Q: What is the target?

A: A tail protein from a viral metagenome, possibly just one domain of it. The binder is a nanobody.

Q: The target sequence is: MGAITWNLTDYEMVGSEWKVLGDCLKTVHLYGTFAGGTVVLQGSNEDTPTNWVTLKNYNETGISFNTAALETIAENPKYIRPALSGGAPTTDVTVVISFRHDYK

The starting nanobody is: QVQLVESGGGSVQAGGSLRLSCAASGRTDEIGSMAWFRQAPGKERENVAVISLRGSSTYYAESVKGRFTISRDNAKNTVYLQMNSLKPEDTAVYYCAAIDPKYYMSLRAKYYAYWGQGTQVTVSS

Structure prediction before any mutation:
Amino acid sequence: MGAITWNLTDYEMVGSEWKVLGDCLKTVHLYGTFAGGTVVLQGSNEDTPTNWVTLKNYNETGISFNTAALETIAENPKYIRPALSGGAPTTDVTVVISFRHDYK
Amino acid sequence: QVQLVESGGGSVQAGGSLRLSCAASGRTDEIGSMAWFRQAPGKERENVAVISLRGSSTYYAESVKGRFTISRDNAKNTVYLQMNSLKPEDTAVYYCAAIDPKYYMSLRAKYYAYWGQGTQVTVSS
Repeated sequence: MGAITWNLTDYEMVGSEWKVLGDCLKTVHLYGTFAGGTVVLQGSNEDTPTNWVTLKNYNETGISFNTAALETIAENPKYIRPALSGGAPTTDVTVVISFRHDYK
Repeated sequence: QVQLVESGGGSVQAGGSLRLSCAASGRTDEIGSMAWFRQAPGKERENVAVISLRGSSTYYAESVKGRFTISRDNAKNTVYLQMNSLKPEDTAVYYCAAIDPKYYMSLRAKYYAYWGQGTQVTVSS
């Protein structure tokens, strides 16, 4: 079981990309002060990622929240990053991806 | 533990350039983002620039965009701040910082666990 944590602040901020190693089961936990901001979780399969799309949960719904949430991540792309938009100077959101390899 | 040592500060005329360096030692394989912060007398410490572990993502304070460039040489465990077109308002003590190992990335000082002692930058008009 591993985890990776970003802290996203202010009006807008994209987190640095995380290179996903191997197939793994993943959830994302978002918490903190949103102050009107929305956080989406994005993925890319490019070797040098420049084209990003919003990832989906197991219900094929885009992972996008403006309040605290714990959500499944259905895809296993090469890179994942969170992106904040619509925030404020008081925005301070923590984004944790927990991952594990669940083979068998 | 991570130790950070800054160098490259000094005095320069407005419009000039300086390059700061921050050498990291210790358990550097556990560090995510690294950053430069600055503090002018009577003001709160503020973020100047942040660079991700992979060097692929950079962030700049609005007041320094287009003038400052953060870079990272992971083979040397060193982070740089190239400061061009310096202005008197850039005068401050500049601190190198490394994020708390439990975090991958942040722009806020409170998430940074390791700090250099600071290097003075003075820009004369």

Where is the site?

A: It spans target strand residues I4 to N7, T9, D92 and T94, and loop residues D10, M13 to E17, P89 and T91. Numbering is sequential along each chain, without an antibody scheme. Every structure and binding outcome here is predicted, and none is measured.

Q: Each step mutates the parent, the best nanobody so far. What does S52A+R108G+Y111F do?

A: Predicted binding is much weaker, with no reliable pose. In CDR3, the parent's R108 forms salt bridges with target D10 and D92, and Y111 hydrogen-bonds to D92. Glycine and phenylalanine can do neither, a likely cost. CDR2's S52 only grazes target S16.

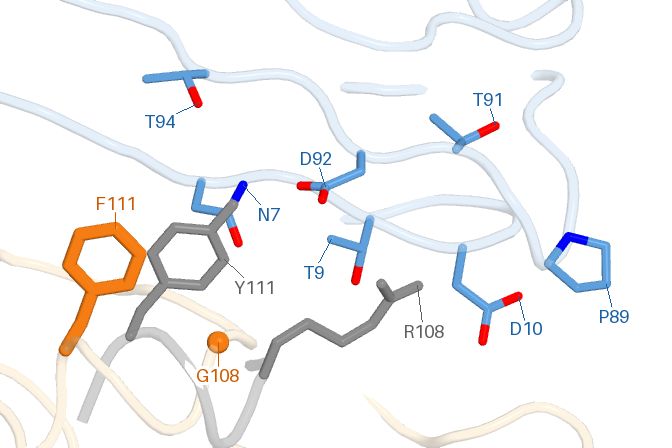
R108G and Y111F near target N7, D10 and D92, with old side chains gray, new ones orange and target residues blue. Each close-up shows one of several predicted models, with close polar atoms joined by dashes; the text follows the consensus of the predictions, so the two can differ.

Q: And Y103R+L107T+K110G, all in CDR3?

A: The nanobody is predicted to bind much more weakly, and its placement is uncertain. Y103 lies against target T5, L107 covers target M13, and K110 pairs with target D92. Losing hydrophobic surface and a salt bridge together may explain it.

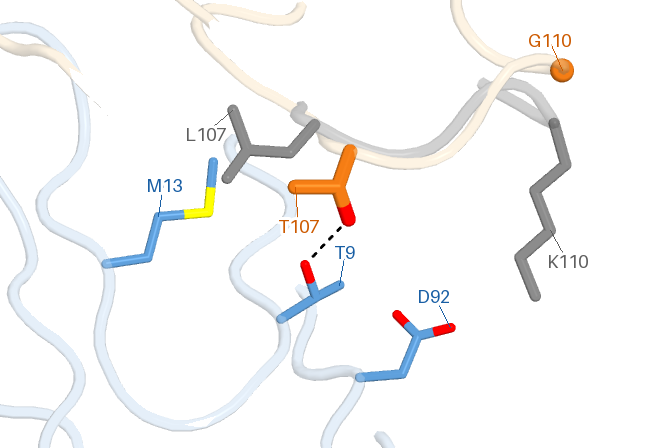
L107T and K110G near target T9, M13 and D92.

Q: What about S52K+S56T+Y111R?

A: Predicted binding is far weaker, without a dependable pose. Threonine could preserve the hydrogen bond from CDR2's S56 to target E17, but lysine adds bulk near target S16, and arginine removes the ring resting on target N7. Any could be responsible.

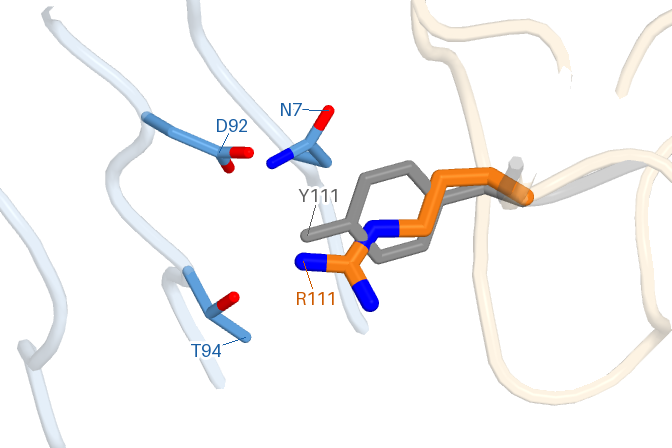
Y111R, overlaid on the parent's pose, near target N7, D92 and T94.

Q: How does S106G+K110R+Y111D fare?

A: Expected binding is much weaker, and no clear pose emerges. Arginine keeps the charge at 110, but glycine removes the CDR3 hydroxyl that bonds to target N7. Aspartate at 111 may also repel target D92.

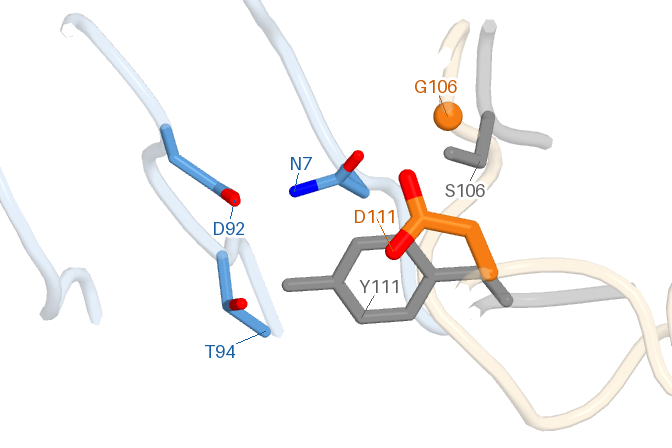
Y111D and S106G, overlaid on the parent's pose, near target N7, D92 and T94.

Q: What happens with R54N+K102D?

A: Predicted binding weakens, and the pose is unresolved. CDR2's R54 forms a salt bridge with target E17, which neutral asparagine cannot. CDR3's K102 only brushes target T5, so the effect of reversing its charge is unclear.

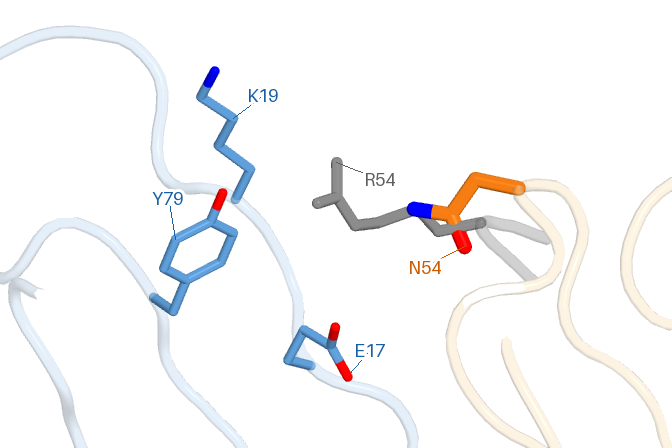
R54N near target E17, K19 and Y79.

Q: And Y104Q+L107I?

A: Modelled binding is weaker. CDR3's Y104 contacts target I4, W6, S16 and W18, and hydrogen-bonds to the T5 and E17 backbones. Glutamine retains I4, W6 and T5 and bonds to S16, but loses W18 and E17. I107 reaches target T9 as well as M13, while binder Y59 leaves target V14.

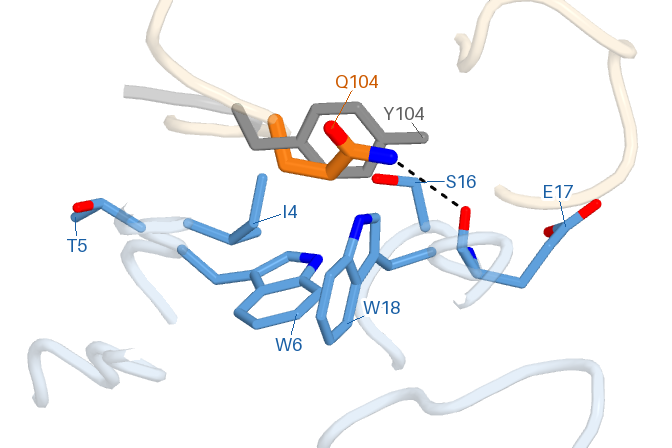
Y104Q near target I4, W6, S16 and W18.

Q: What does K102L+Y104V+L107I do?

A: It makes predicted binding far weaker, leaving no trustworthy pose. Valine probably cannot span the patch from target I4 to W18 as tyrosine does, though the other two mutations may contribute.

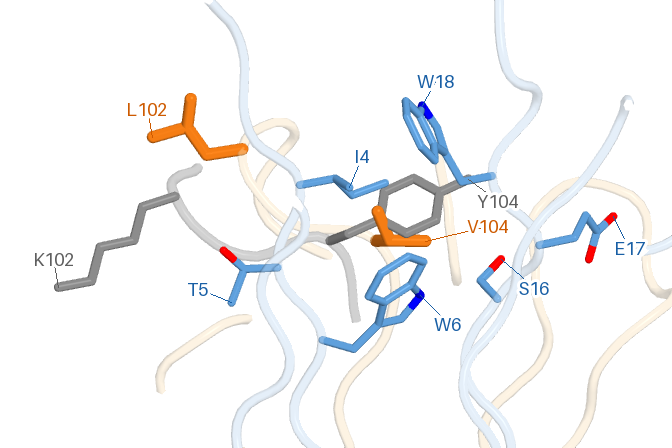
Y104V and K102L near target I4, T5, W6 and W18.

Q: How about S56T+Y59M+L107V?

A: Much weaker binding is predicted, with no settled placement. CDR2's Y59 touches target V14 and hydrogen-bonds to its backbone, and methionine lacks the hydroxyl for that bond. The shorter valine may also cover target M13 less well.

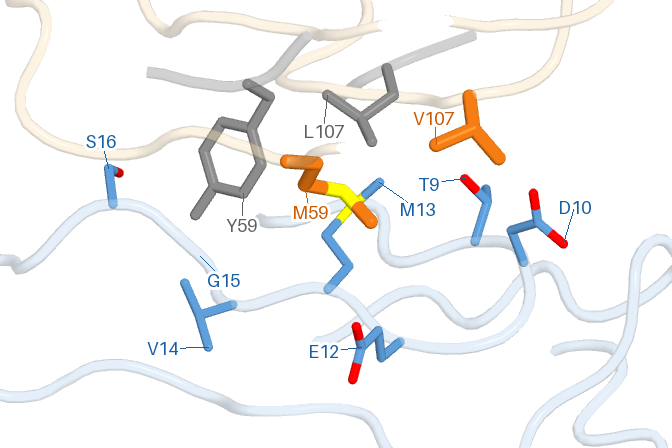
Y59M and L107V near target M13, V14 and G15.

Q: And Y104Q+A113S?

A: Predicted binding comes out weaker, and the pose is unreliable. CDR3's A113 has no consistent target contact, so suspicion falls on losing the ring beside target W6 and W18, though neither mutation is isolated.

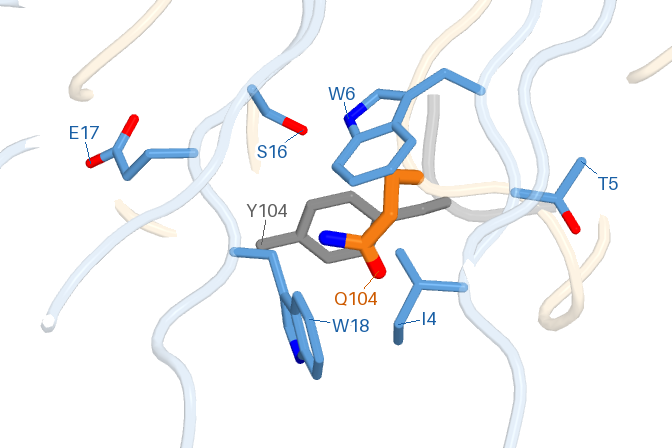
Y104Q near target T5, W6 and W18.

Q: What about K102D+Y104Q?

A: This pair also gives weaker predicted binding. D102 just skims target T5, as lysine does. Q104 keeps its backbone bond to T5 but lacks the W18 and E17 contacts. Binder Y59 loses target V14, and binder M105 loses target W6, suggesting a looser fit.

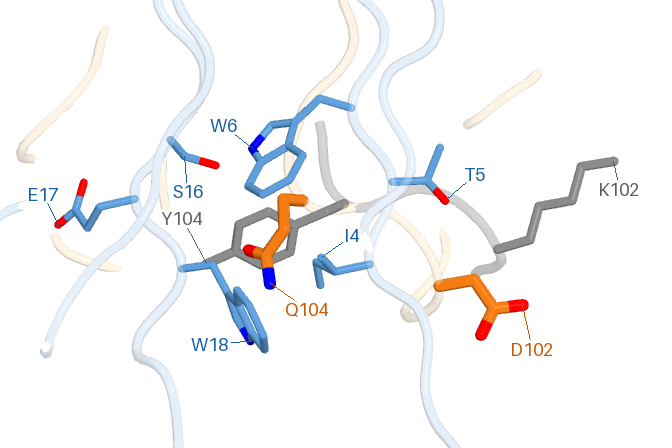
Y104Q and K102D near target I4, T5 and W6.

Q: What does L53R+S57L+K102D do?

A: Predicted binding is stronger, so this becomes the parent. In CDR2, L57 gives up serine's hydrogen bond to target E17 and lies against target V14 and S16, although binder Y59 no longer rests on V14. Leucine's hydrophobic contact may help, but it isn't isolated. Nearby R53 has no regular target contact, and D102 stays peripheral.

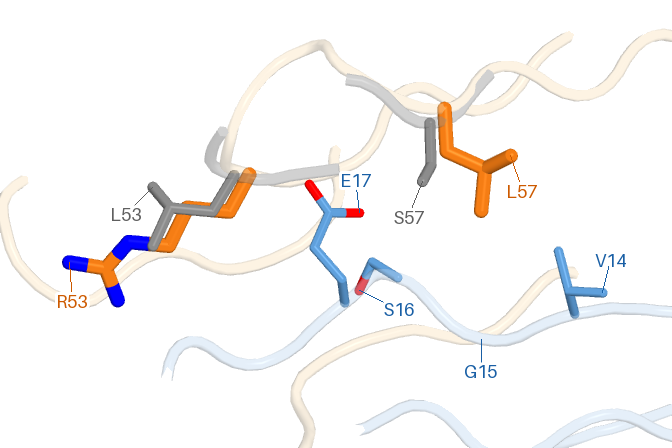
S57L and L53R near target V14, S16 and E17.

Q: How does R54I+D102Q+Y104I fare?

A: Predicted binding is much weaker than the new parent's, with no convincing pose. R54 meets target E17 and Y79, while Y104 bonds to the E17 backbone. Isoleucine side chains offer no polar bond at either position, which may matter.

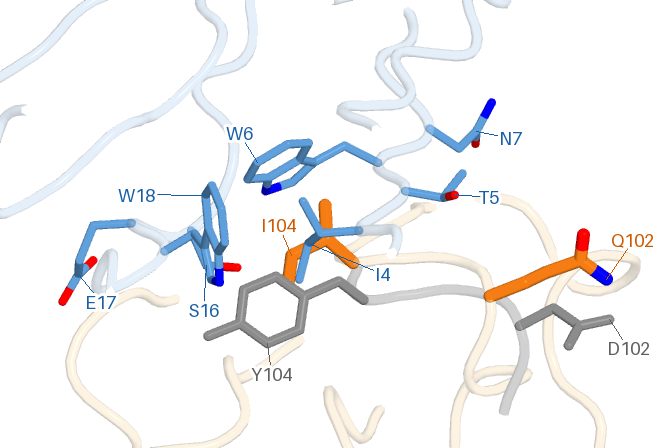
Y104I and D102Q, overlaid on the parent's pose, near target T5, W6 and E17.

Q: And R54N+Y104Q?

A: Stronger binding is predicted, and both mutations carry forward. N54 replaces the salt bridge to target E17 with a hydrogen bond. Q104 keeps only target I4 and the T5 backbone bond, while binder R108 regains its bridge to target D10. Both mutations appear in weaker variants earlier, so their pairing or the new parent probably matters. The contacts don't fully explain the gain.

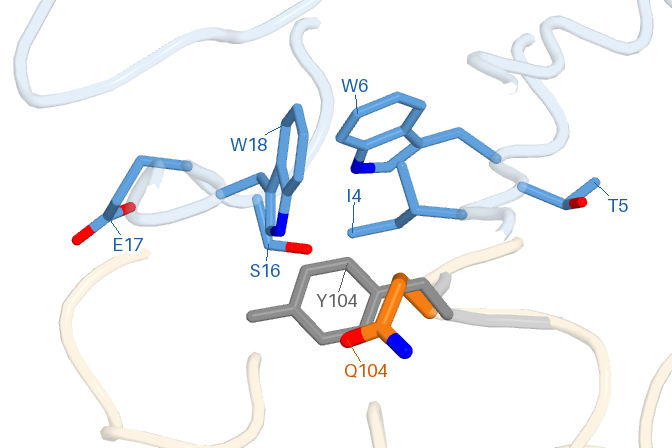
Y104Q near target I4, T5 and W6.

Q: What about E30S+L107I?

A: Predicted binding is far weaker, and the placement is doubtful. CDR1's E30 makes no lasting target contact, and isoleucine only reshapes the hydrophobic side chain beside target M13. The contacts don't explain so large a loss.

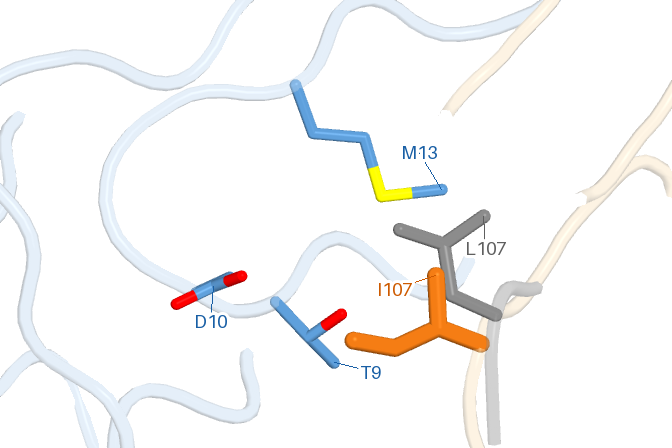
L107I near target T9, D10 and M13.

Q: What happens with L57S+Q104Y+M105Y?

A: Modelled binding turns much weaker, without a credible pose. Two mutations restore starting residues, one removing leucine from target V14 and G15. CDR3's M105 fits against target M13, G15 and S16, where a rigid tyrosine may sit less comfortably.

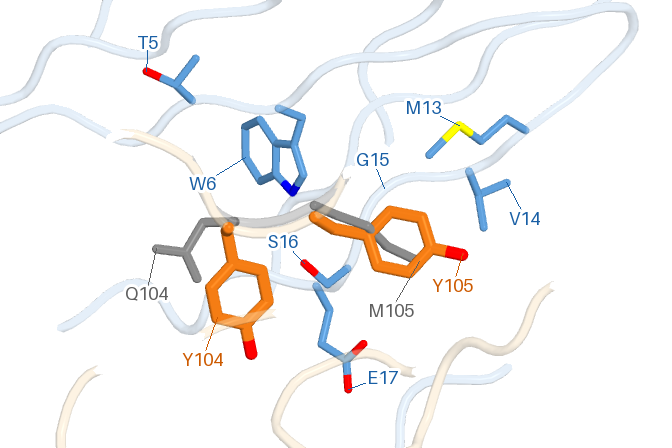
M105Y and Q104Y, overlaid on the parent's pose, near target W6, M13 and S16.

Q: And M105W+L107I?

A: Predicted binding is about unchanged, and the parent stays. W105 trades target M13 for W6 and keeps the backbone bond to target N7, while I107 adds target T9. Binder Y59 and R108 lose their bonds to target V14 and D10, respectively, so gains and losses may cancel.

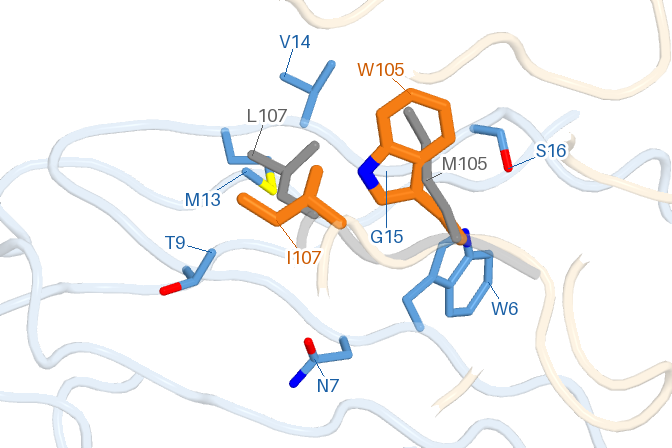
M105W and L107I near target W6, T9 and M13.

Q: How does L57V+Q104L+M105Y do?

A: Its predicted binding is far weaker. V57 touches target S16 instead of V14 and G15, L104 adds target W6, and Y105 loses G15. Binder Y59 also lets go of target M13 and V14, so the hold on that loop appears to loosen.

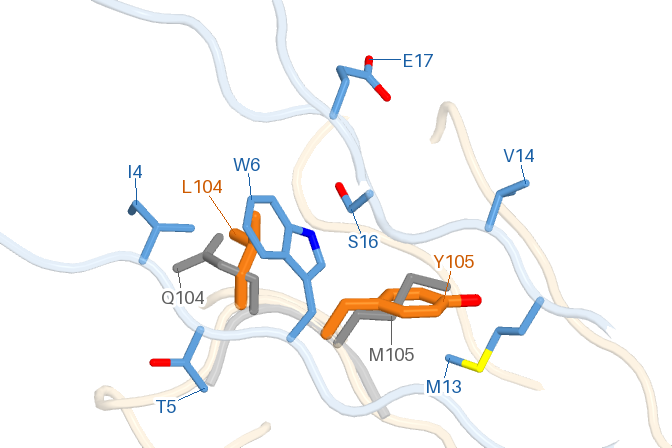
M105Y and Q104L near target I4, W6, M13 and S16.

Q: What about M34T+M105W?

A: Weaker binding is predicted. W105 again swaps target M13 for W6, and the bonds to target V14 and D10 again disappear. CDR1's position 34 has no steady contact either way. Threonine might disturb the fold, or I107 might compensate in the earlier tryptophan variant.

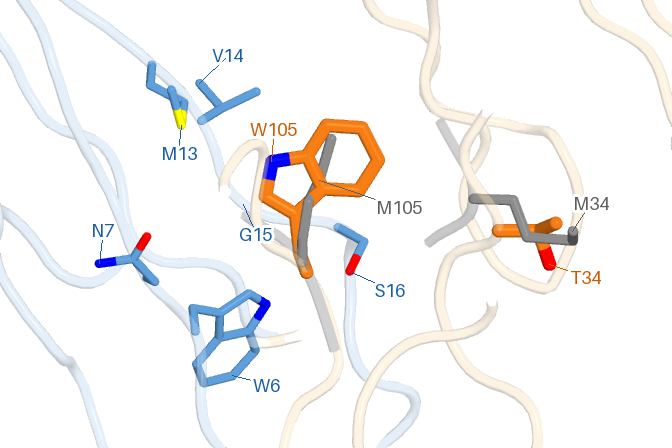
M105W and M34T near target W6, N7 and M13.

Q: Which design is best overall?

A: The one carrying L53R+R54N+S57L+K102D+Y104Q. Its predicted binding is much stronger than the starting nanobody's, though the modelled interface is only moderately confident.

Its sequence is: QVQLVESGGGSVQAGGSLRLSCAASGRTDEIGSMAWFRQAPGKERENVAVISRNGSLTYYAESVKGRFTISRDNAKNTVYLQMNSLKPEDTAVYYCAAIDPDYQMSLRAKYYAYWGQGTQVTVSS

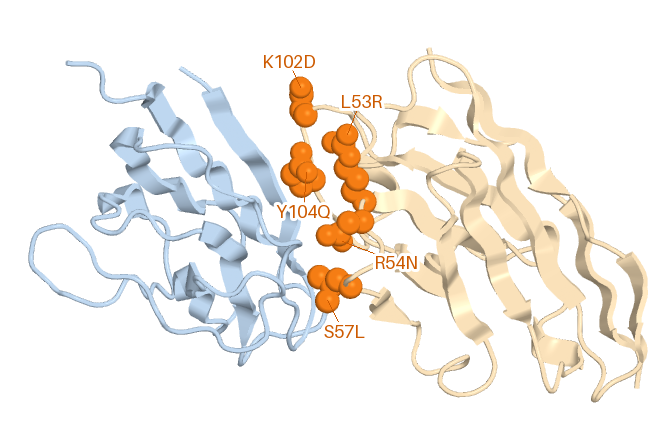
The final complex, with the target pale blue, the binder pale orange and side chains that differ from the start as orange spheres.

Q: What does this target want from a binder?

A: The predictions favor a CDR3 whose backbone at 104 and 105 pairs with target T5 and N7. Around it, they favor Y103 and S106 against that strand, flexible M105 and hydrophobic L107 at target M13, and positive R108 and K110 with the Y111 hydroxyl at acidic target D10 and D92. In CDR2, they favor small polar N54 and S56 at target E17, and L57 and Y59 along target M13 to G15.

They argue against stripping the partners of target D92 or loosening the hold on V14, and both variants with tyrosine at 105 fare poorly. Glutamine at 104 is favored only alongside N54 in the later parent. Since every step combines mutations, these preferences for individual residues remain inferences.